# Fitting a helical minibinder to a transglutaminase-like protein

The target is a transglutaminase-like domain-containing protein from Rhodobacterales: MAVDPVQASLNGRFTYRPDRGESWRILTGEDPVEGDCEDYALTLIWLYEARSMLRFWWGLITLKYVLWHCTGPGGGGHVVVWCRGRGWTDNIQRKMVPNLPPTYRRRFPYILPTLLLKFGLRPLLSRR

The starting design is a 75-residue minibinder: PSAEEFMLTFKAALIAAAAFNEAYAEGGELPMDRALEIFEKRIKKVEKIDPKLGAAARKQYKNLRELFEEIDREQ

Structure prediction before any mutation:
């Protein structure tokens, strides 16, 4: 499956940086952006939803997108996203795939309150 | 979506999350199946008190079941 233009644009400007993980963030900045696996997933959803925070949250609460904690290809903790009608993706695959490779082991989904705790919604959104 | 629809859907997602937290806290072998079981039990209690919230939660339950069935079929 070809990489759609939205994901391709993020791929072109995203650099993996593992130490940003204390809170999960949407990377709203211009090129280049840096983040870890969860930042990639959240930013991708936000971009798919036209940079709209209302559509982003609607997508999460209606399960249009579901983030999953898994064991990744290197054996460590990792975050992937399932996108309804599209498939699975993450910062490693950098494209939609119908099935994750067998080196991934899906463990549990991140359901809404966990996302709110990790995302730190109120403090991060109110500080411009 | 309307403001009422958004709030009902958000509350339903919170009920689902509480069920998942409980299932994972139990530490059993099949926590996703257990979470759906707990979620449905909670939906049955909620439906008696708040039919609109119960209906929204039933919709979430169906969505989660469909997702888990898709994952199972990938095997």
């Amino acid at each position: 499956m070809a990489v759609d233009p939205v994901q391709a644009s993020l791929n072109g400007r995203f650099t993996y940086r593992p130490d940003r993980g204390e809170s999960w963030r949407i990377l709203t900045g211009e090129d280049p952006v840096e983040g870890d696996c969860e930042d990639y997933a959240l930013t991708l959803i936000w971009l798919y939803e036209a940079r709209s925070m209302l559509r982003f949250w609607w997508g999460l609460i209606t399960l249009k997108y579901v983030l999953w904690h898994c064991t990744g290809p290197g054996g460590g903790g990792h975050v992937v996203v399932w996108c309804r009608g599209r498939g699975w993706t993450d910062n490693i695959q950098r494209k939609m795939v119908p099935n994750l490779p067998p080196t991934y082991r899906r463990r549990f989904p991140y359901i809404l309150p966990t996302l709110l705790l990790k995302f730190g919604l109120r403090p991060l959104l109110s500080r411009r | 979506p309307s403001a009422e629809e958004f709030m009902l859907t958000f509350k339903a997602a919170l009920i689902a999350a509480a069920a998942f937290n409980e299932a994972y806290a139990e530490g059993g072998e099949l926590p996703m199946d257990r979470a759906l079981e707990i979620f449905e039990k909670r939906i049955k209690k909620v439906e008696k008190i708040d039919p609109k919230l119960g209906a929204a939660a039933r919709k979430q339950y169906k969505n989660l079941r469909e997702l888990f069935e898709e994952i199972d079929r990938e095997q």

The site is largely hydrophobic. Binder helix 1 lies against the target's helical residues L54, W58, I61, L112 and P113, and reaches on to I111 and F108. Binder helix 3 runs from the target's loop residue L63 across strands bearing W68, W82, W88 and R106, while helix 2 touches target W68.

All structures and outcomes here are computed rather than measured, so real binding may differ. Each round edits the best design so far, called the incumbent, and is judged against it.

## The start of helix 1

Round 1 pairs E5V with F6I, and predicted binding is weaker. In the starting binder, E5 rests on target W58, and F6 lies against target L54, W58 and I61. The variant cannot be placed reliably, so its contacts are unknown. Isoleucine may cover this patch less well than a broad aromatic ring, but the two edits are not separated.

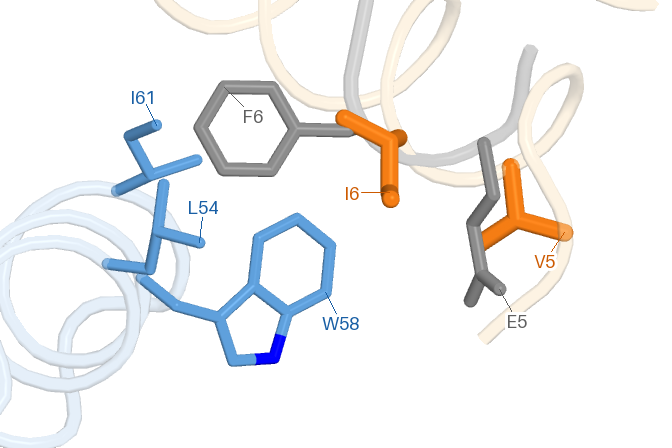
Binder edits E5V and F6I are shown with old side chains in gray, new ones in orange, and target L54, W58 and I61 in blue. Only one of the repeated predictions is pictured each time, with dashes for its possible hydrogen bonds; some don't hold up in repeat predictions, and the text doesn't count them.

## The tryptophan cluster and the middle of helix 1

Round 2 makes I71V in helix 3, which is predicted to strengthen binding. Both side chains pack against target W68 and W88, so a change of partners does not explain the gain. Valine, one carbon smaller, may simply sit more comfortably against the rings. This variant becomes the incumbent.

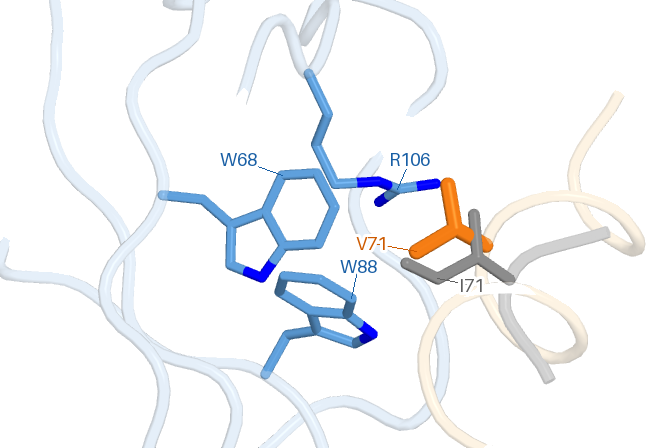
Binder edit I71V appears beside target W68, W88 and R106.

Round 3 combines A17G and E74S, and predicted binding is much stronger. In helix 1, A17 presses on target I111 and P113, which glycine only grazes. In helix 3, E74 touches target N99 and forms a salt bridge with R106. Serine instead nestles against target W82 and W88, hydrogen bonds to W88, and makes a backbone-to-backbone hydrogen bond with L100.

Elsewhere, binder F6 gains target W57, while binder Q60 and N63 lose their packing on target L63. The smaller residues plausibly let the helices settle differently, though neither edit can take the credit alone. Both are carried forward.

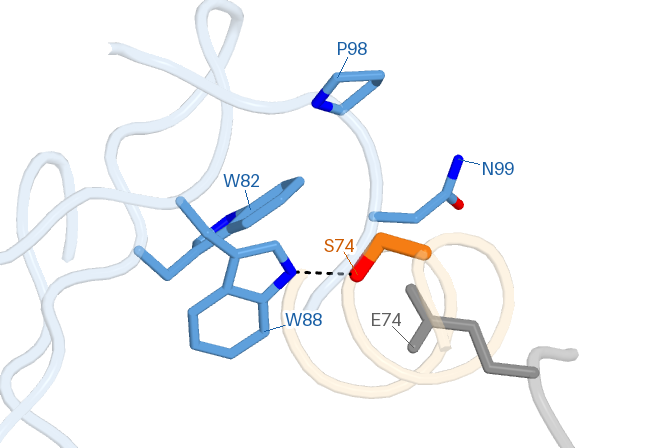
Binder edit E74S is shown near target W82, W88, P98 and N99, with the old binder laid onto the new pose.

Round 4 tries F10V with V71D, a pair predicted to weaken binding greatly. The incumbent's F10 spans target I61, L112 and L116, and its V71 meets target W68, W82, W88 and R106. No trustworthy pose emerges for the variant. Burying a charge among tryptophans is probably costly, and shortening F10 may add to the loss.

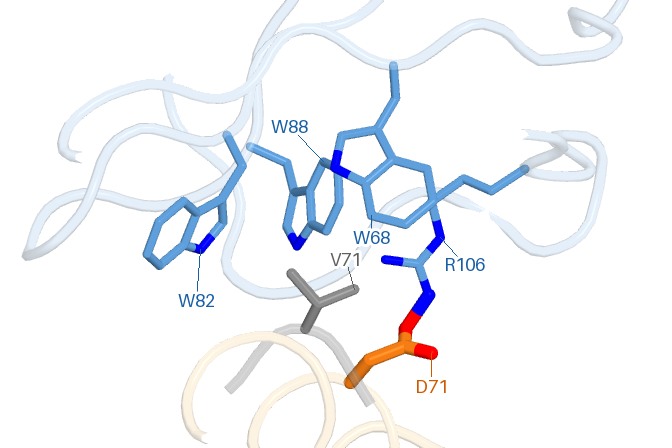
Binder edit V71D is drawn with target W68, W82, W88 and R106.

Round 5 brings G17L and Q75H, and predicted binding is much weaker. Leucine packs against target P113, but binder L14, F20 and Y24 lose target L112, P109 and F108, respectively. At the binder's tail, histidine only brushes the target, as glutamine does. The pattern suggests that bulk at position 17 props helix 1 away, although Q75H could contribute.

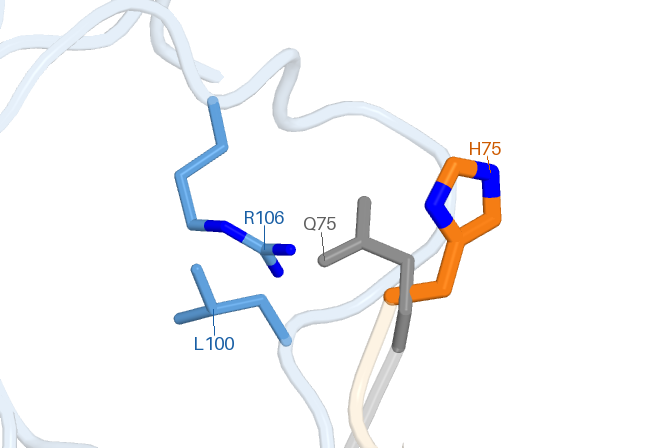
Binder edit Q75H appears near target L100 and R106.

Round 6 makes F20V and is predicted to strengthen binding. Valine keeps the ring's contacts with target P109 and I111, and binder Y24 now reaches P109 too. A compact side chain may let this stretch of helix fit more snugly. F20V joins the incumbent.

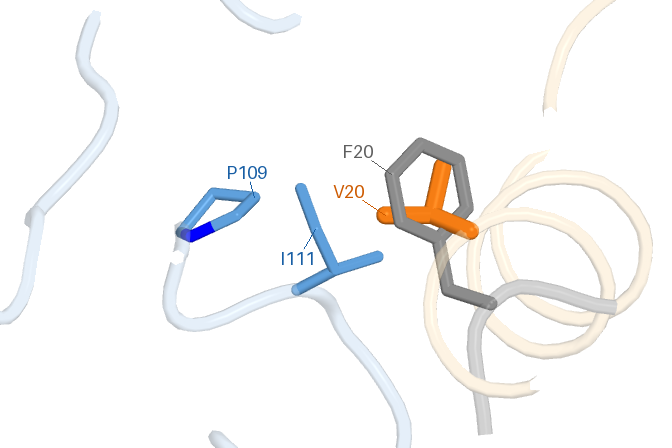
Binder edit F20V is shown with target P109 and I111.

## Along the faces of helices 1 and 3

Round 7 tests L67T, leaving predicted binding about the same. Leucine in helix 3 reaches target L63, V66 and W82, whereas the shorter threonine keeps only W82. Binder E66 and E70 lose their salt bridges to target R84, while binder F68 gains target W68, perhaps in compensation. A tie leaves the incumbent in place.

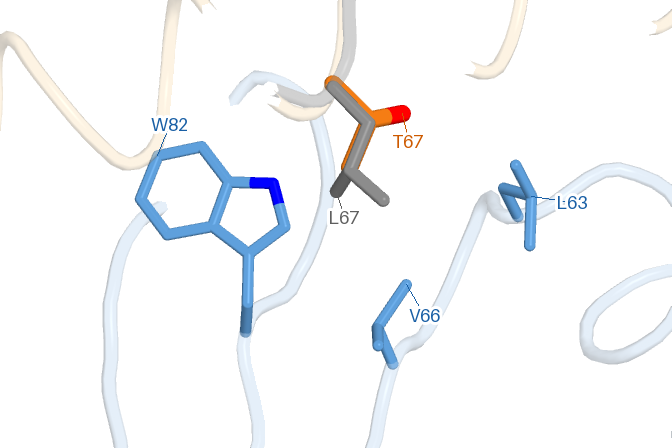
Binder edit L67T is drawn beside target L63, V66 and W82.

Round 8 pairs A18E with N21D in helix 1, and predicted binding holds level. Glutamate rests on target P113, which alanine hardly reaches, and aspartate preserves asparagine's hydrogen bond to target T114. This part of the interface seems to accept negative charge without profiting from it. Neither edit is kept.

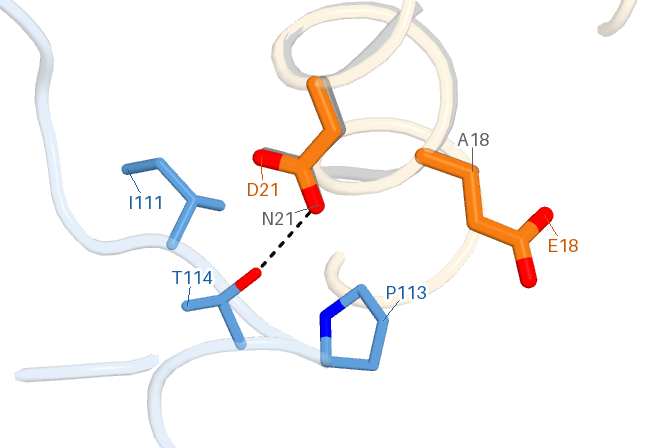
Binder edits A18E and N21D appear with target I111, P113 and T114.

Round 9 introduces L14P and E66Q, with little change in predicted binding. Proline retains target L112 but loses P113, and glutamine replaces the salt bridge to target R84 with simple packing. Proline usually strains a helix because it cannot donate a backbone hydrogen bond, and the contacts do not explain its tolerance here. The incumbent stands.

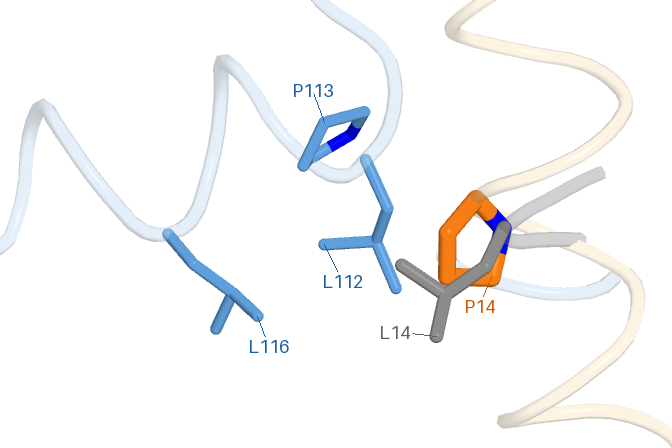
Binder edit L14P is shown near target L112, P113 and L116.

Round 10 combines Q60V and V71S, and predicted binding is essentially unchanged. Position 60 trades a hydrogen bond to the backbone of target I61 for packing on L63. Serine at 71 gives up target W68 and W82, keeps W88, and hydrogen bonds to R106. New polar contacts may offset the lost hydrophobic ones. Both edits are set aside.

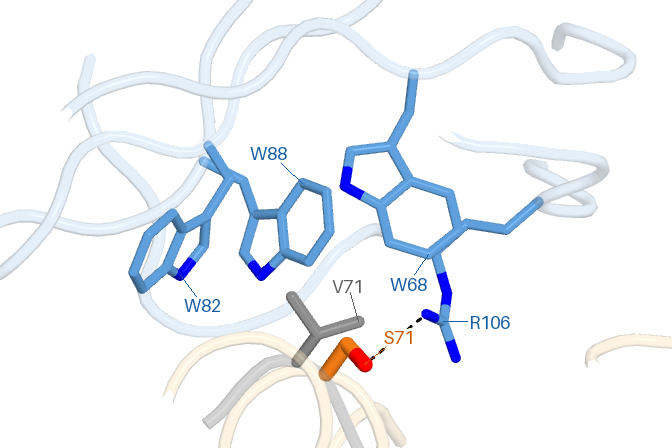
Binder edit V71S appears among target W68, W82, W88 and R106.

Round 11 makes Q60Y and S74Y, which together are predicted to weaken binding. Tyrosine at 60 keeps the hydrogen bond to target I61 and adds packing on I61 and L63. Tyrosine at 74 touches target W82 but lacks serine's hydrogen bonds to W88 and L100. A ring may be too large for that corner, though the pairing leaves the cause uncertain.

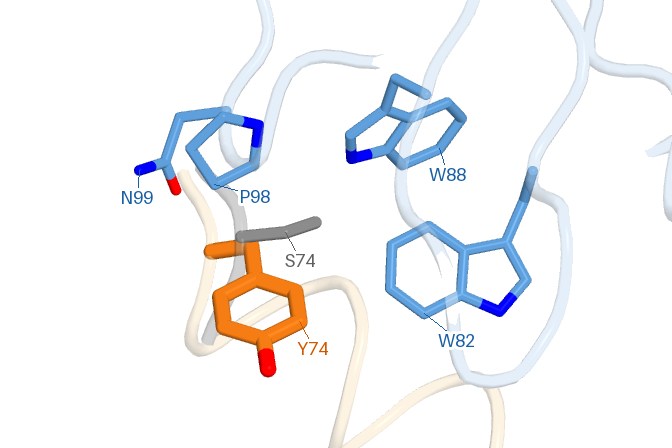
Binder edit S74Y is drawn with target W82, W88, P98 and N99.

Round 12 tries L14I, and predicted binding stays comparable. Isoleucine covers target L112 and P113 as leucine does, consistent with their similar size and greasiness. Binder M32 loses target W68, and binder E66 its salt bridge to target R84, at no evident net cost. L14 stays.

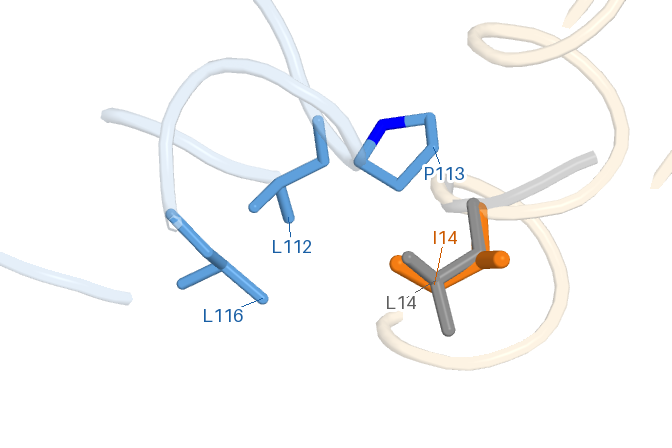
Binder edit L14I is shown beside target L112, P113 and L116.

Round 13 tests Q60M, with no clear effect on predicted binding. Methionine cannot replace glutamine's hydrogen bond to the backbone of target I61, and leans on target L63 instead. The exchange resembles that of Q60V and suggests that either kind of contact serves. Q60 is retained.

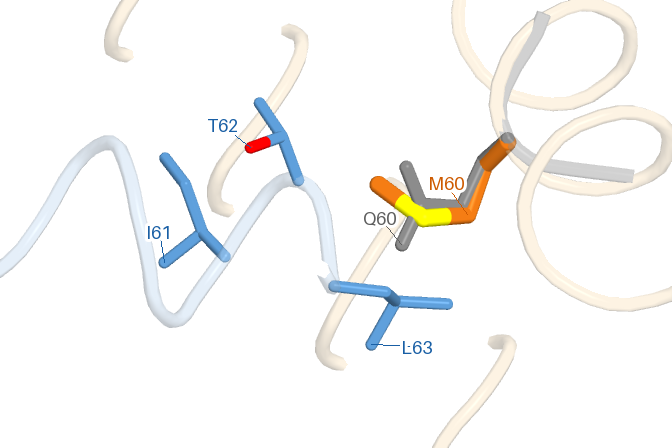
Binder edit Q60M appears near target I61, T62 and L63.

## Helix 1 against the target's helices

Round 14 makes E5I, and predicted binding is about the same. Glutamate lies against target W58, while isoleucine merely skims it. A more hydrophobic side chain apparently offers little if it does not settle onto the nearby ring. The edit is dropped.

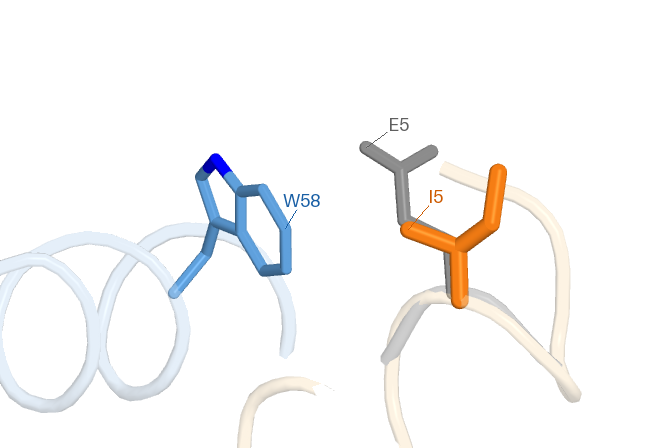
Binder edit E5I is drawn with target W58.

Round 15 makes E5G, which also leaves predicted binding level. Glycine gives up the packing on target W58 and finds no lasting partner, while contacts elsewhere come and go. The side chain at position 5 therefore seems dispensable, although the incumbent keeps it.

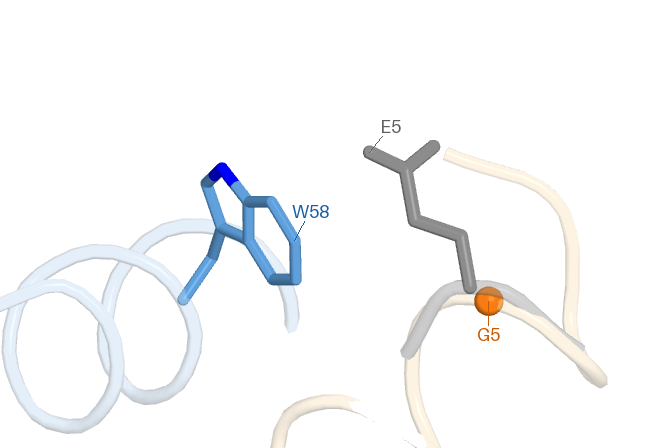
Binder edit E5G is shown beside target W58.

Round 16 tries A18L, and predicted binding scarcely moves. Leucine turns alanine's glancing contact with target P113 into real packing. As with glutamate at this position, an added contact need not make a better design. A18 remains.

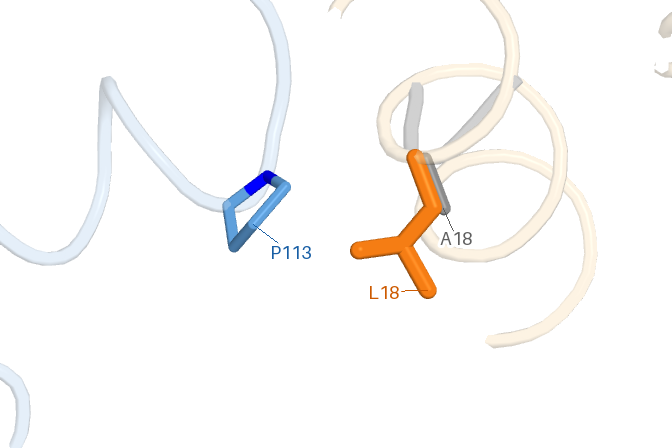
Binder edit A18L appears next to target P113.

Round 17 introduces F10H, with predicted binding similar to the incumbent's. Histidine holds target L112 but lets go of I61 and L116. A flat ring may preserve enough of the fit despite being more polar. That does not prove a ring is required, since F10V appears only alongside V71D. F10 stays.

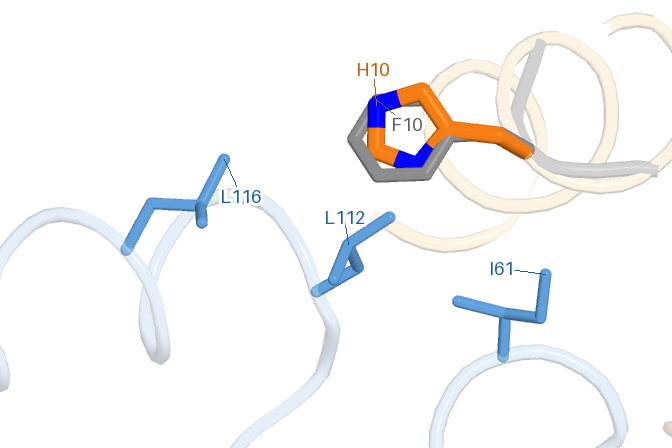
Binder edit F10H is drawn with target I61, L112 and L116.

## The end of helix 3

Round 18 tests S74N, and predicted binding is effectively unchanged. Asparagine packs against target W82 and hydrogen bonds to W88 through its backbone, but serine's link to target L100 is gone. A modest polar residue that keeps a bond to W88 may be sufficient here. S74 is retained.

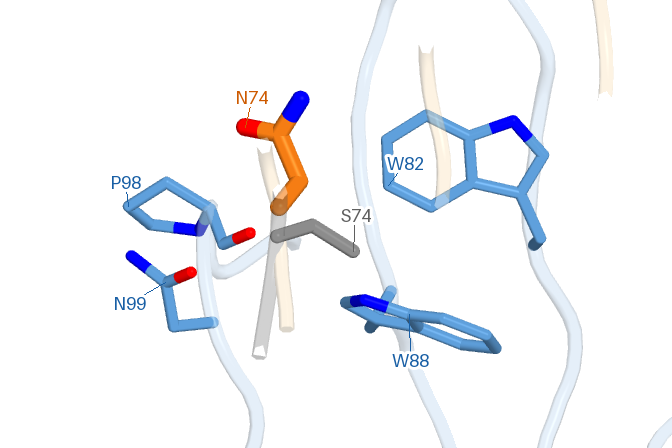
Binder edit S74N is shown near target W82, W88, P98 and N99.

## The whole interface

The best design is the incumbent from round 6, carrying A17G, F20V, I71V and E74S. Its interface is modelled with confidence, and its predicted binding is much stronger than the starting design's.

Its sequence is: PSAEEFMLTFKAALIAGAAVNEAYAEGGELPMDRALEIFEKRIKKVEKIDPKLGAAARKQYKNLRELFEEVDRSQ

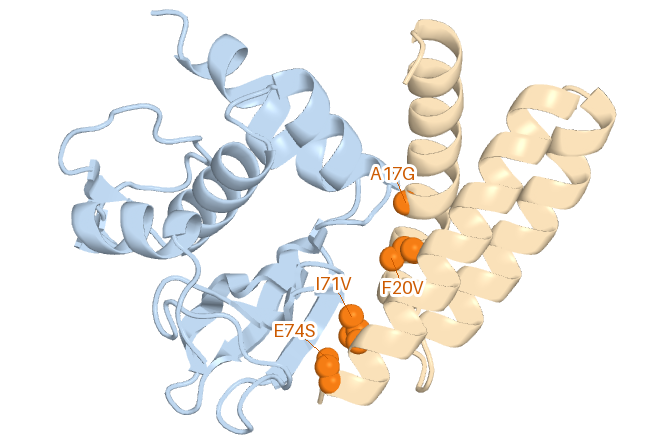
The final complex shows the target in pale blue and the binder in pale orange, with side chains that differ from the start as orange spheres.

The predictions favor a largely hydrophobic helix 1 with small residues where it passes target P109, I111 and P113. Binder F6, F10 and L14 supply packing against the target's helices, although position 10 tolerates histidine and position 14 isoleucine. Valine is preferred to phenylalanine at 20. Glycine is favored at 17, with the caveat that its gain comes together with E74S.

On helix 3, they favor compact side chains against the target's tryptophans: valine at 71, and serine or asparagine at 74 with a hydrogen bond to target W88. Binder positions 5, 18, 60 and 67 look more forgiving, and the salt bridges to target R84 appear optional.

The changes to avoid are bulk at 17 or 74, a negative charge at 71, and smaller branched residues in place of the rings at 6 and 10. Each of these cautions is inferred from paired edits. Overall, predicted binding improves when side chains at close contacts are trimmed and the surrounding hydrophobic packing is preserved.